Building a minibinder against a CENP-V/GFA domain protein, one replacement at a time

The target is a CENP-V/GFA domain-containing protein from Hyphomicrobiales, and the binder is a 93-residue minibinder made of three helices. Each verdict on binding below comes from scoring a predicted interface; the structures are computed too, and nothing here was measured.

Target sequence: MAEQVHRGRCACGAVTYEVAGPLRPVSICHCDTCRRQAGHQLAATNAALAALTIQGEDNLAEWQATPDAVRRFCRNCGSPLFWQRVGGSTVAIMAGSLDRPTGLSVSHHIFVAEKGDYYEIADGLPQHPHWPPR

Starting binder sequence: GKEKLKEKLEKRLKKRLKKYLKNLEKAAKNYREARKKGKSKKEIRRAKRRMERAENKFYKFLYEVSKYIKDKEFMFMMMQMFEEIMAEYERND

In silico complex, binder last:
Amino acid sequence: MAEQVHRGRCACGAVTYEVAGPLRPVSICHCDTCRRQAGHQLAATNAALAALTIQGEDNLAEWQATPDAVRRFCRNCGSPLFWQRVGGSTVAIMAGSLDRPTGLSVSHHIFVAEKGDYYEIADGLPQHPHWPPR
Amino acid sequence: GKEKLKEKLEKRLKKRLKKYLKNLEKAAKNYREARKKGKSKKEIRRAKRRMERAENKFYKFLYEVSKYIKDKEFMFMMMQMFEEIMAEYERND
């Protein structure tokens, strides 16, 4: 049985990657940091870090806003790509960096209380003002 | 001022979240060890219930405090650590 491989890249192509195995449904974060870094809202899936292979890693820049987590983006074109906990075993992958078709769908919105004020969310999906309930 | 009070509250809530997570990790480890050692079905079930209670306490607290935590990187970190613990618990080694 062949394991599905997803591929992606930054806008300029200086960074490419493959990720093996299943990806989670996309969540959309509207918190202040995500909105500013991604330019509107941040859409991410999640995968095992060990399943991710990156080419052009020299072209990744990092922003470590706290000691515990890092955001990685292409230093050439600015595309945000990954969020990773330091020492963790999973990685969040920016859904917009994946090559189509992705086979993924958005499941919900989080931290909507901090959403940009210039649009309405009209997709009918669950909206949580902060972290979702169980 | 009020900003210093909010920062002090946030630090306390983060510390409490870390404590709940440590309790869950310990309970999950105990459950996995009970399965690996081949303990009785009753003992394994008891360890599972303890882990599930710790899981619910952590998540309930995380949900309740999320409106008070400005440091979203911390929130994402807590959730990723939680998911890693739970995935380990569900594996049949």

In its predicted pose, the starting design met the target with helices 2 and 3, while helix 1 made no listed contact. Helix 2 lay along the target's tail end. There the binder's Y59, L62 and S66 gathered around the target's W131, Y63 rested on P132 and P133, E55 paired its charge with R134, and K67 sat against H130. Helix 3 covered a more mixed surface. F76 was surrounded by the target's C29, C34, W83 and W131, with M79 also touching W131. Around that greasy patch ran a set of charge pairs: K72 with E114, E73 with R71, E83 with R24 and E84 with R85. Q80 hydrogen-bonded to T90, and M77 and M81 lay against R85.

Each step tried one or two replacements on the incumbent, meaning the best design up to that point.

The first step paired E73->T with M77->E, both on helix 3. Per the model, the pair probably lowers affinity for the target by a wide margin, so the incumbent stayed. E73 had formed a salt bridge with the target's R71, hydrogen-bonded to W83 and touched T66; M77 had rested on D68 and R85. The variant's complex could not be predicted with confidence, so its new contacts can't be read. One likely factor is that threonine carries no charge to offer R71, but the two changes were not separated.

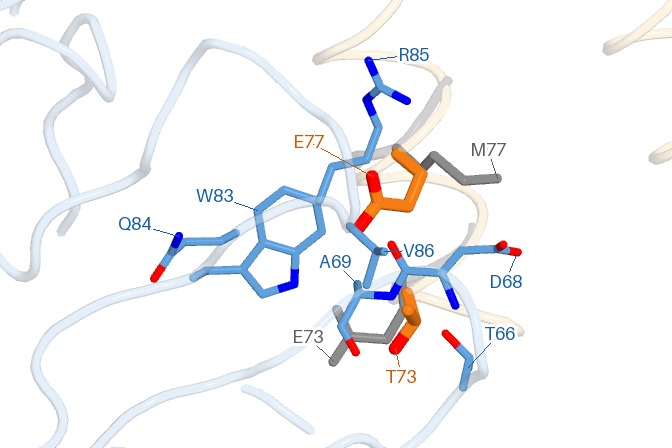
Close-up of E73->T and M77->E, with the variant laid onto the earlier design's pose: old side chains gray, new ones orange, and target residues including T66, D68, W83 and R85 blue. In every panel, a dashed line is a polar contact in that particular model; the description keeps to bonds found in a majority of the models.

The next step combined Y63->K on helix 2 with E84->Y on helix 3. Modeling suggested that, upon this double change, the binder lost a great deal of affinity for the target, and the incumbent was kept. Y63 had been lying on the target's P132 and P133. E84 had paired with R85, touched G88 and S89, and hydrogen-bonded to S89 through both its side chain and its backbone. No reliable placement came back for the variant. Tyrosine cannot replace the negative charge facing R85, which may explain part of the loss.

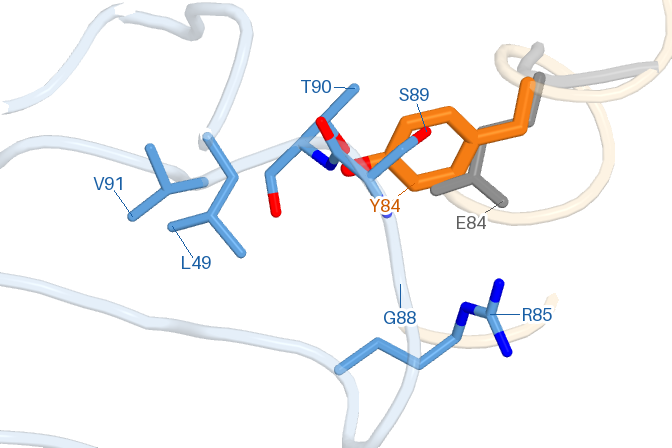
Close-up of E84->Y, with the variant laid onto the earlier design's pose, showing the target's R85, G88, S89 and T90.

Then came K67->P, alone, late in helix 2. Binding-wise, the K67->P variant was predicted to be improved, and it became the new incumbent. Both the old lysine and the new proline rested on the target's H130, while Y59's hydrogen bond to the backbone of P132 dropped out. The contact list therefore doesn't account for the gain. Perhaps a compact, uncharged side chain suits H130 better than a long charged one.

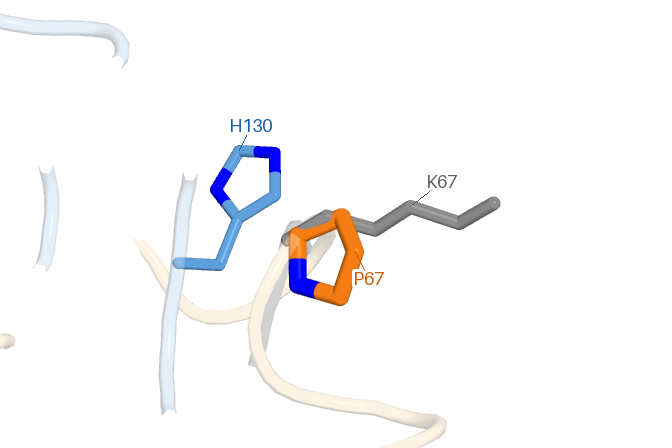
Close-up of K67->P beside the target's H130.

With P67 in place, the following step tried P67->H together with Q80->W. A note on this pair: it is predicted to weaken affinity for the target strongly, and P67 and Q80 both stayed. P67 had been against H130. Q80, on helix 3, had touched W83 and hydrogen-bonded to T90, both to its side chain and to its backbone. The model could not settle on a pose for the variant. Tryptophan is far bulkier than glutamine, so crowding at position 80 is a plausible cause, though the histidine may have contributed.

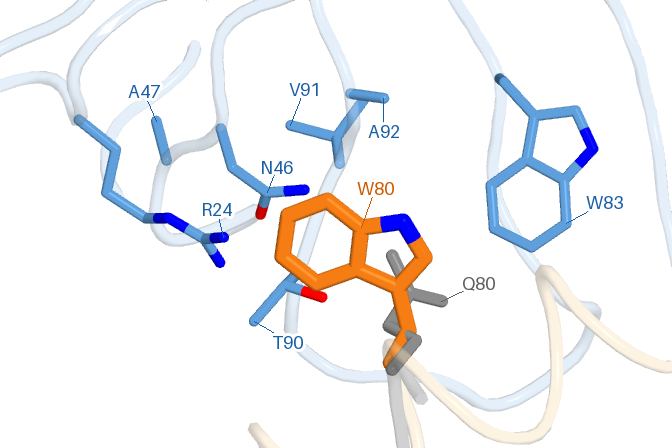
Close-up of Q80->W, with the variant laid onto the earlier design's pose, showing the target's N46, W83 and T90.

E84->D was tested by itself next. Per the model, E84->D probably lowers affinity for the target, and by a lot; the incumbent held. E84 had formed a salt bridge with the target's R85, touched G88 and hydrogen-bonded to the backbone of S89. The aspartate variant gave no trustworthy pose. Since the negative charge was preserved, the shorter side chain is the likelier problem, at least with the neighbors present in this design.

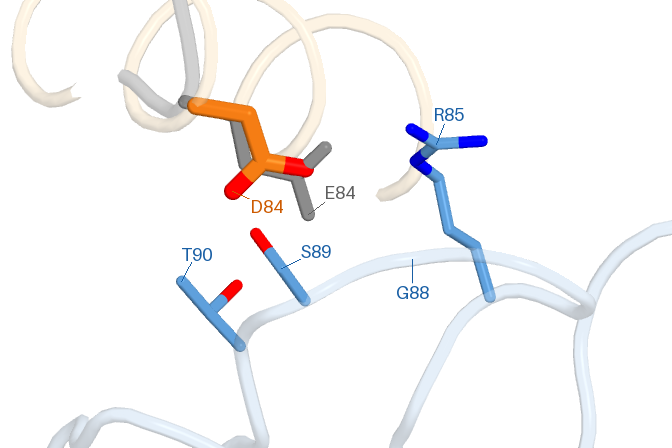
Close-up of E84->D, with the variant laid onto the earlier design's pose, showing the target's R85, G88, S89 and T90.

The next pair was F76->V and Q80->K, one turn apart on helix 3. Modeling suggested that, upon these replacements, the binder lost much of its affinity for the target, so neither was carried forward. F76 had filled the space between the target's C29, C34, W83 and W131, while Q80 had held T90 and touched W83. What the new side chains would touch remained unclear. Valine is much smaller than phenylalanine and probably leaves that greasy patch underfilled, but the lysine could also have done harm.

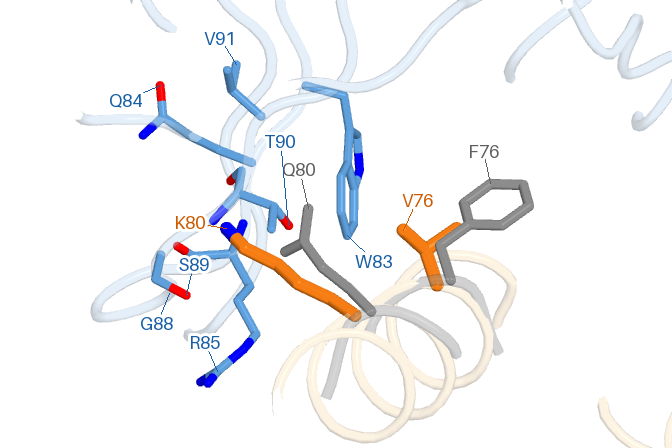
Close-up of F76->V and Q80->K, with the variant laid onto the earlier design's pose, showing the target's W83, R85 and T90.

K42->R on helix 2 and M79->N on helix 3 were tried together. Binding-wise, the double variant was predicted to be improved, and both replacements joined the incumbent. Position 42 had no steady contact with the target before or after. Position 79 touched the target's W131 both as methionine and as asparagine. The small, polar asparagine may simply be comfortable beside the edge of the interface, but the contacts don't explain the gain, and the two changes were never tested apart.

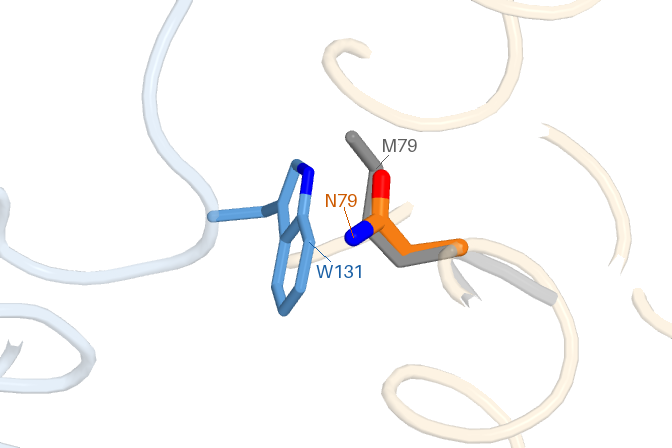
Close-up of M79->N beside the target's W131.

F76->Q came next, alongside F82->Q, both on helix 3. A note on this pair: affinity for the target is predicted to weaken severely, and the incumbent stayed. F76 was still enclosed by the target's C29, C34, W83 and W131, whereas F82 only grazed R134. The variant's binding mode was not predicted with confidence. The likeliest culprit is F76->Q, since a polar side chain would be poorly matched to a patch that had held an aromatic ring.

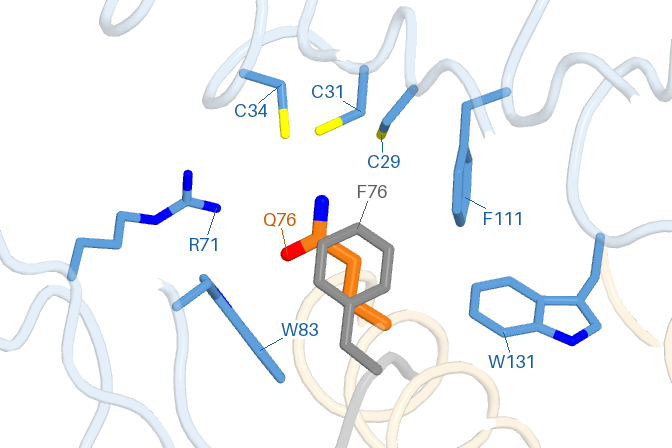
Close-up of F76->Q, showing the target's C29, C34, W83 and W131.

Another helix 3 pair followed: N79->F and E83->M. Per the model, the combination probably lowers affinity for the target markedly, so N79 and E83 were retained. N79 had been touching W131, and E83 had formed a salt bridge with the target's R24. The new arrangement could not be determined. Methionine has no charge with which to answer R24, a reasonable explanation for some of the loss, though the large ring at 79 cannot be cleared.

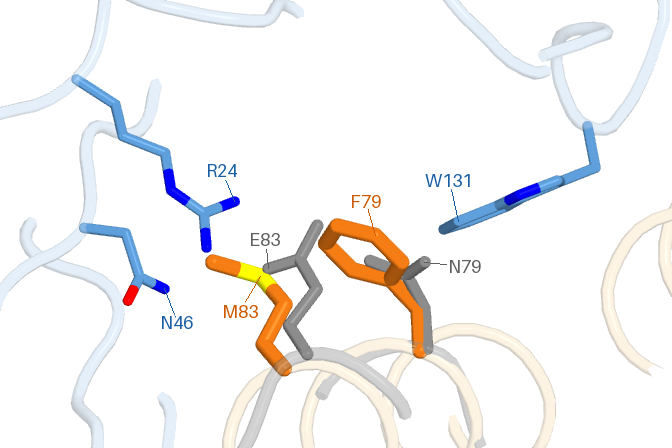
Close-up of N79->F and E83->M, with the variant laid onto the earlier design's pose, showing the target's R24, N46 and W131.

The next step placed L62->Y on helix 2 and M77->I on helix 3. Modeling suggested that, upon this change, the binder lost affinity for the target on a large scale, and the incumbent survived. L62 had rested on W131, while M77 had lain against D68 and R85. The variant's contacts could not be trusted. Tyrosine is larger than leucine and carries a polar hydroxyl, so it may fit poorly against W131; the isoleucine's share is unknown.

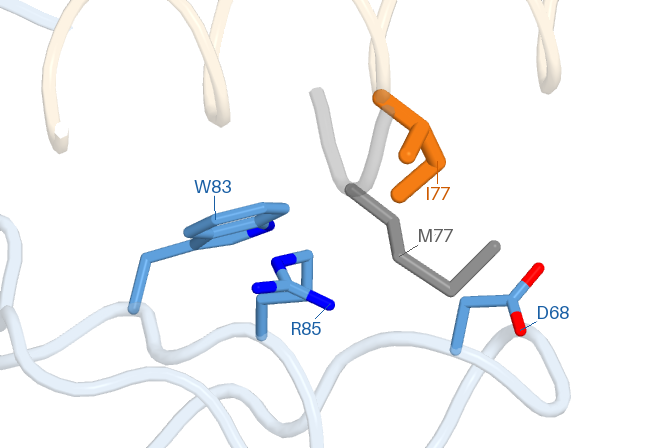
Close-up of M77->I, showing the target's D68, W83 and R85.

Q80->E and F82->Y were then combined. Binding-wise, this variant was predicted to be impaired, plainly though not drastically, and it was set aside. This time the contacts could be read. E80 kept the hydrogen bond to the target's T90 but lost the contact with W83, and the neighboring E73 no longer touched A69. Position 82 grazed R134 as before. The added negative charge at position 80 may have disfavored the old packing against W83.

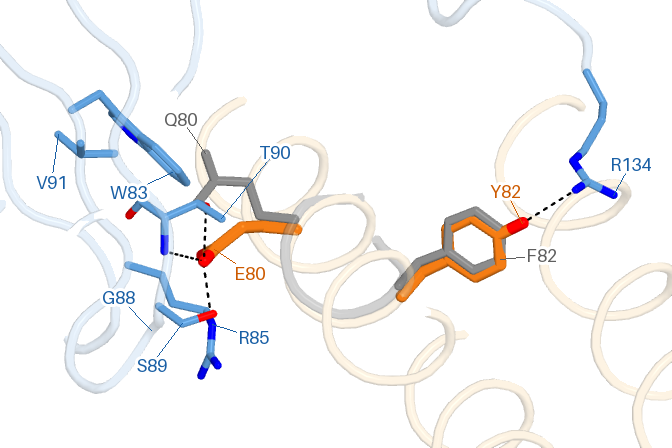
Close-up of Q80->E and F82->Y, showing the target's W83, R85, T90 and R134.

E84->D was tried again, now in the incumbent carrying R42 and N79. A note on this replacement: it is again predicted to weaken affinity for the target heavily, so E84 remained. E84 had kept its salt bridge with R85, its contacts with G88 and S89, and its hydrogen bond to the backbone of S89. As before, the model offered no dependable pose. The shorter reach of aspartate remains the simplest suspect, and the changes at 42 and 79 had not relieved it.

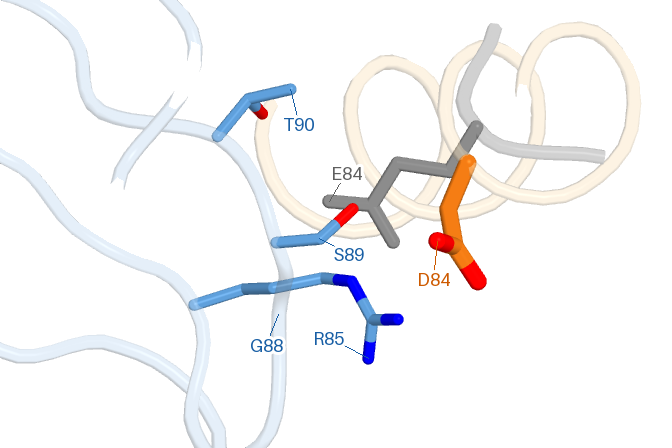
Close-up of E84->D, with the variant laid onto the earlier design's pose, showing the target's R85, G88, S89 and T90.

The following step joined F82->P with E84->Q. Per the model, the pair probably lowers affinity for the target sharply, and the incumbent was unchanged. F82 had little contact beyond a light touch on R134, while E84 held R85 and S89. The double variant could not be placed reliably. Proline within helix 3 probably disturbs the helix itself, and glutamine also gives up the charge facing R85, so the blame can't be divided.

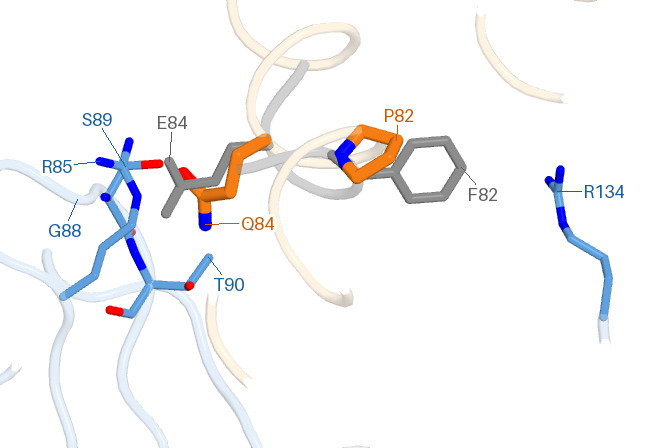
Close-up of E84->Q and F82->P, with the variant laid onto the earlier design's pose, showing the target's R85, S89 and R134.

Attention moved to helix 2 with Y59->Q and Y63->S. Modeling suggested that, upon losing both tyrosines, the binder lost most of its grip, a large predicted drop in affinity for the target; both tyrosines stayed. Y59 had hydrogen-bonded to the target's W131 and rested on R134, and Y63 had covered P132 and P133. No clear pose emerged for the variant. Neither glutamine nor serine has an aromatic ring to cover this surface, which probably matters.

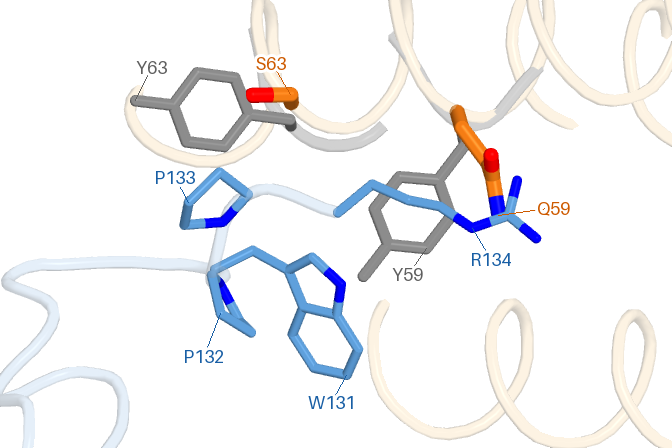
Close-up of Y59->Q and Y63->S, with the variant laid onto the earlier design's pose, showing the target's W131, P132, P133 and R134.

M75->F was a single replacement on helix 3. Binding-wise, the M75->F variant was predicted to be badly impaired, and M75 was kept. The methionine had been touching the target's F111 and W131. Where the phenylalanine would settle was not resolved. Both side chains are nonpolar, so the fault probably lies in size and shape: a rigid ring may not fit where a flexible chain did.

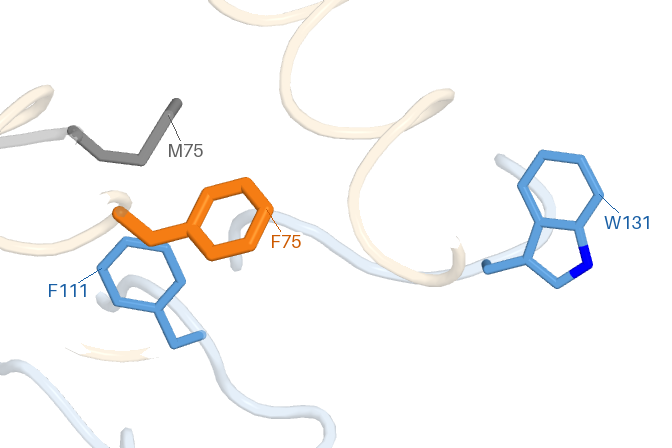
Close-up of M75->F, showing the target's F111 and W131.

Next, M77->V was combined with E84->D. A note on this pair: it is predicted to improve affinity for the target, and both replacements entered the incumbent. V77 kept the contacts with D68 and R85 and added W83. D84 kept the salt bridge with R85 and hydrogen-bonded to S89's side chain, giving up the contacts with G88 and S89 and the bond to S89's backbone. Y59 also regained its hydrogen bond to the backbone of P132. E84->D alone had been predicted to hurt this same incumbent, so the gain depended on M77->V, either directly or by making room for the shorter acid. M77->V was not tested alone.

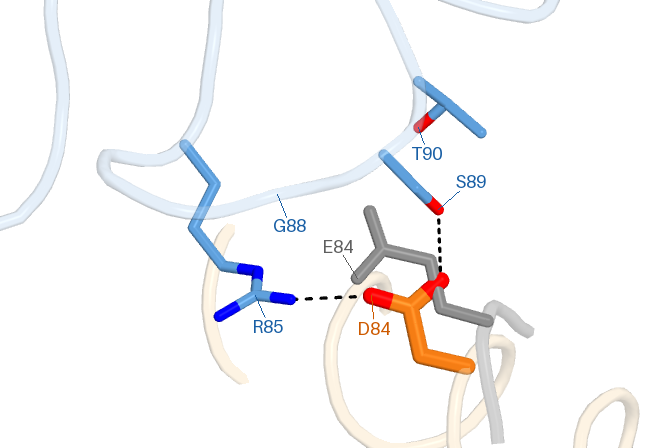
Close-up of E84->D, showing the target's R85, G88, S89 and T90.

K72->M and F82->V were the next helix 3 pair. Per the model, they probably lower affinity for the target, a plain loss, and the incumbent stood. M72 still touched C31 and F111 but lost the salt bridge that K72 had made with E114. V82 no longer even grazed R134. Elsewhere F76 picked up I110, while Y59 lost its contacts with W131 and its bond to P132's backbone. The missing positive charge opposite E114 is a likely contributor.

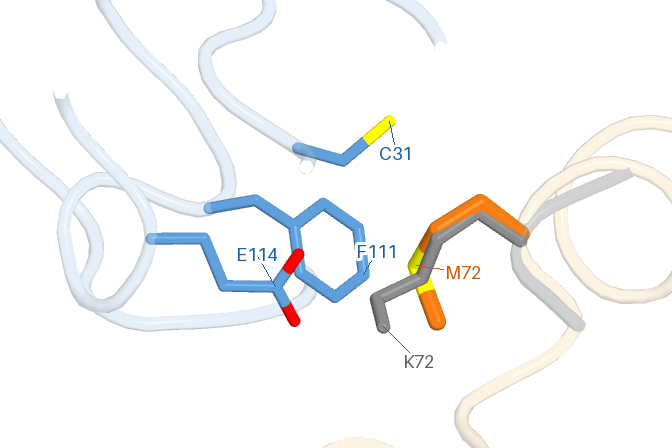
Close-up of K72->M, showing the target's C31, F111 and E114.

E73->L and M75->Q followed. Modeling suggested that, upon this double replacement, the binder lost affinity for the target, again by a large margin, so neither was adopted. E73 had paired with R71, hydrogen-bonded to W83 and touched A65, T66 and A69; M75 had rested on W131. The variant's interface was too uncertain to interpret. Leucine cannot supply the charge that R71 had been paired with, though glutamine at 75 may share the blame.

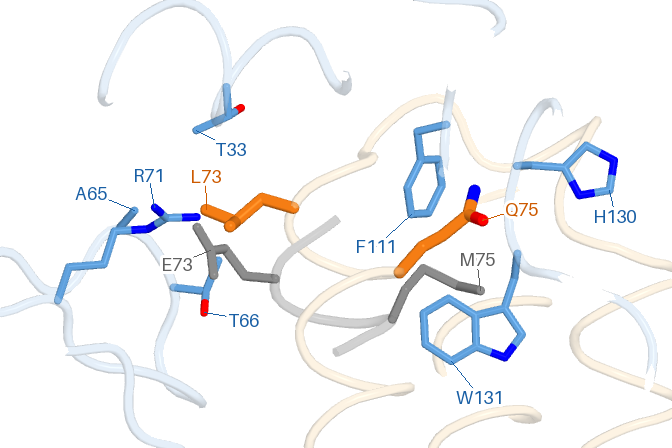
Close-up of E73->L and M75->Q, showing the target's A65, T66, R71 and W131.

A87->N, near the end of helix 3, was tested alone. Binding-wise, the A87->N variant was predicted to be essentially unchanged, and the incumbent kept its alanine. Neither residue made steady contact with the target, which fits the flat result.

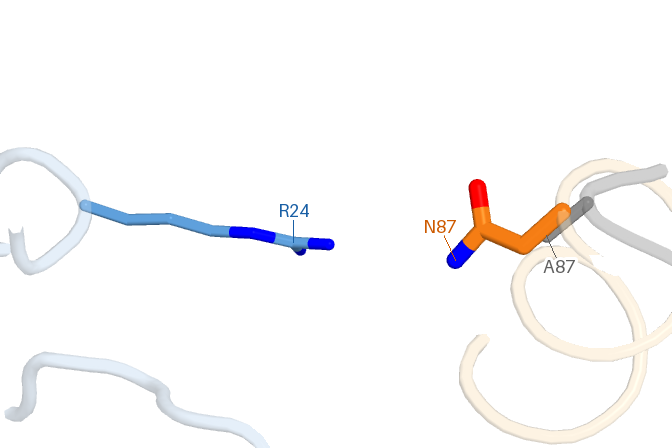
Close-up of A87->N, showing the target's R24.

The overall best was therefore the incumbent from the M77->V and E84->D step. It differs from the start by K42->R, K67->P, M77->V, M79->N and E84->D, and its affinity is predicted to be far better than the starting design's.

Final binder sequence: GKEKLKEKLEKRLKKRLKKYLKNLEKAAKNYREARKKGKSKREIRRAKRRMERAENKFYKFLYEVSPYIKDKEFMFVMNQMFEDIMAEYERND

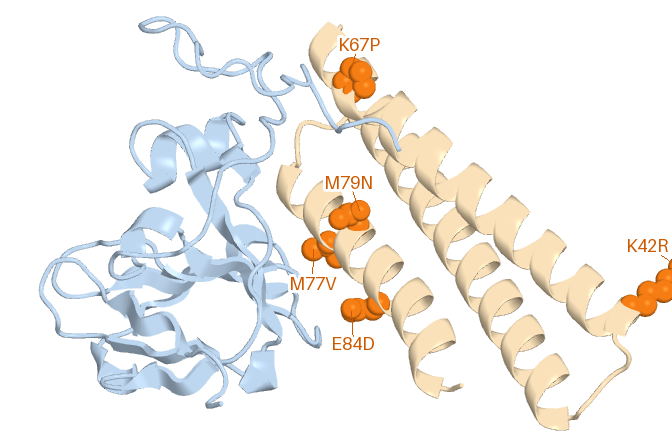
The whole final complex, with the target pale blue, the binder pale orange, and the side chains that differ from the start shown as orange spheres.

What does this target want from a binder? The predictions favor a greasy, aromatic center. F76 should stay a large aromatic among C29, C34, W83 and W131; valine and glutamine there both came with large losses, each alongside a second change. M75 is the firmer case, because phenylalanine failed there on its own: a flexible nonpolar chain is favored beside W131. On helix 2, Y59, L62 and Y63 are best left to cover W131 and the prolines, though their replacements were only tested in pairs.

Around that center, the predictions favor matched charges: an acid at 73 for R71, an acid at 83 for R24, an acid at 84 for R85, and a lysine at 72 for E114. The length of the acid at 84 depends on its surroundings, since aspartate was favored only together with valine at 77. Position 80 is best kept as glutamine, touching W83 and bonded to T90; tryptophan, lysine and glutamate there all accompanied losses.

Room for change lay at the margins. Proline at 67 was favored against H130, and asparagine at 79 was accepted beside W131 as part of a favorable pair. What to avoid is bulk or misplaced charge at 80, loss of the acids facing the target's arginines, and proline within helix 3. When a replacement fails alone, it may still be worth retrying beside a changed neighbor, as position 84 showed.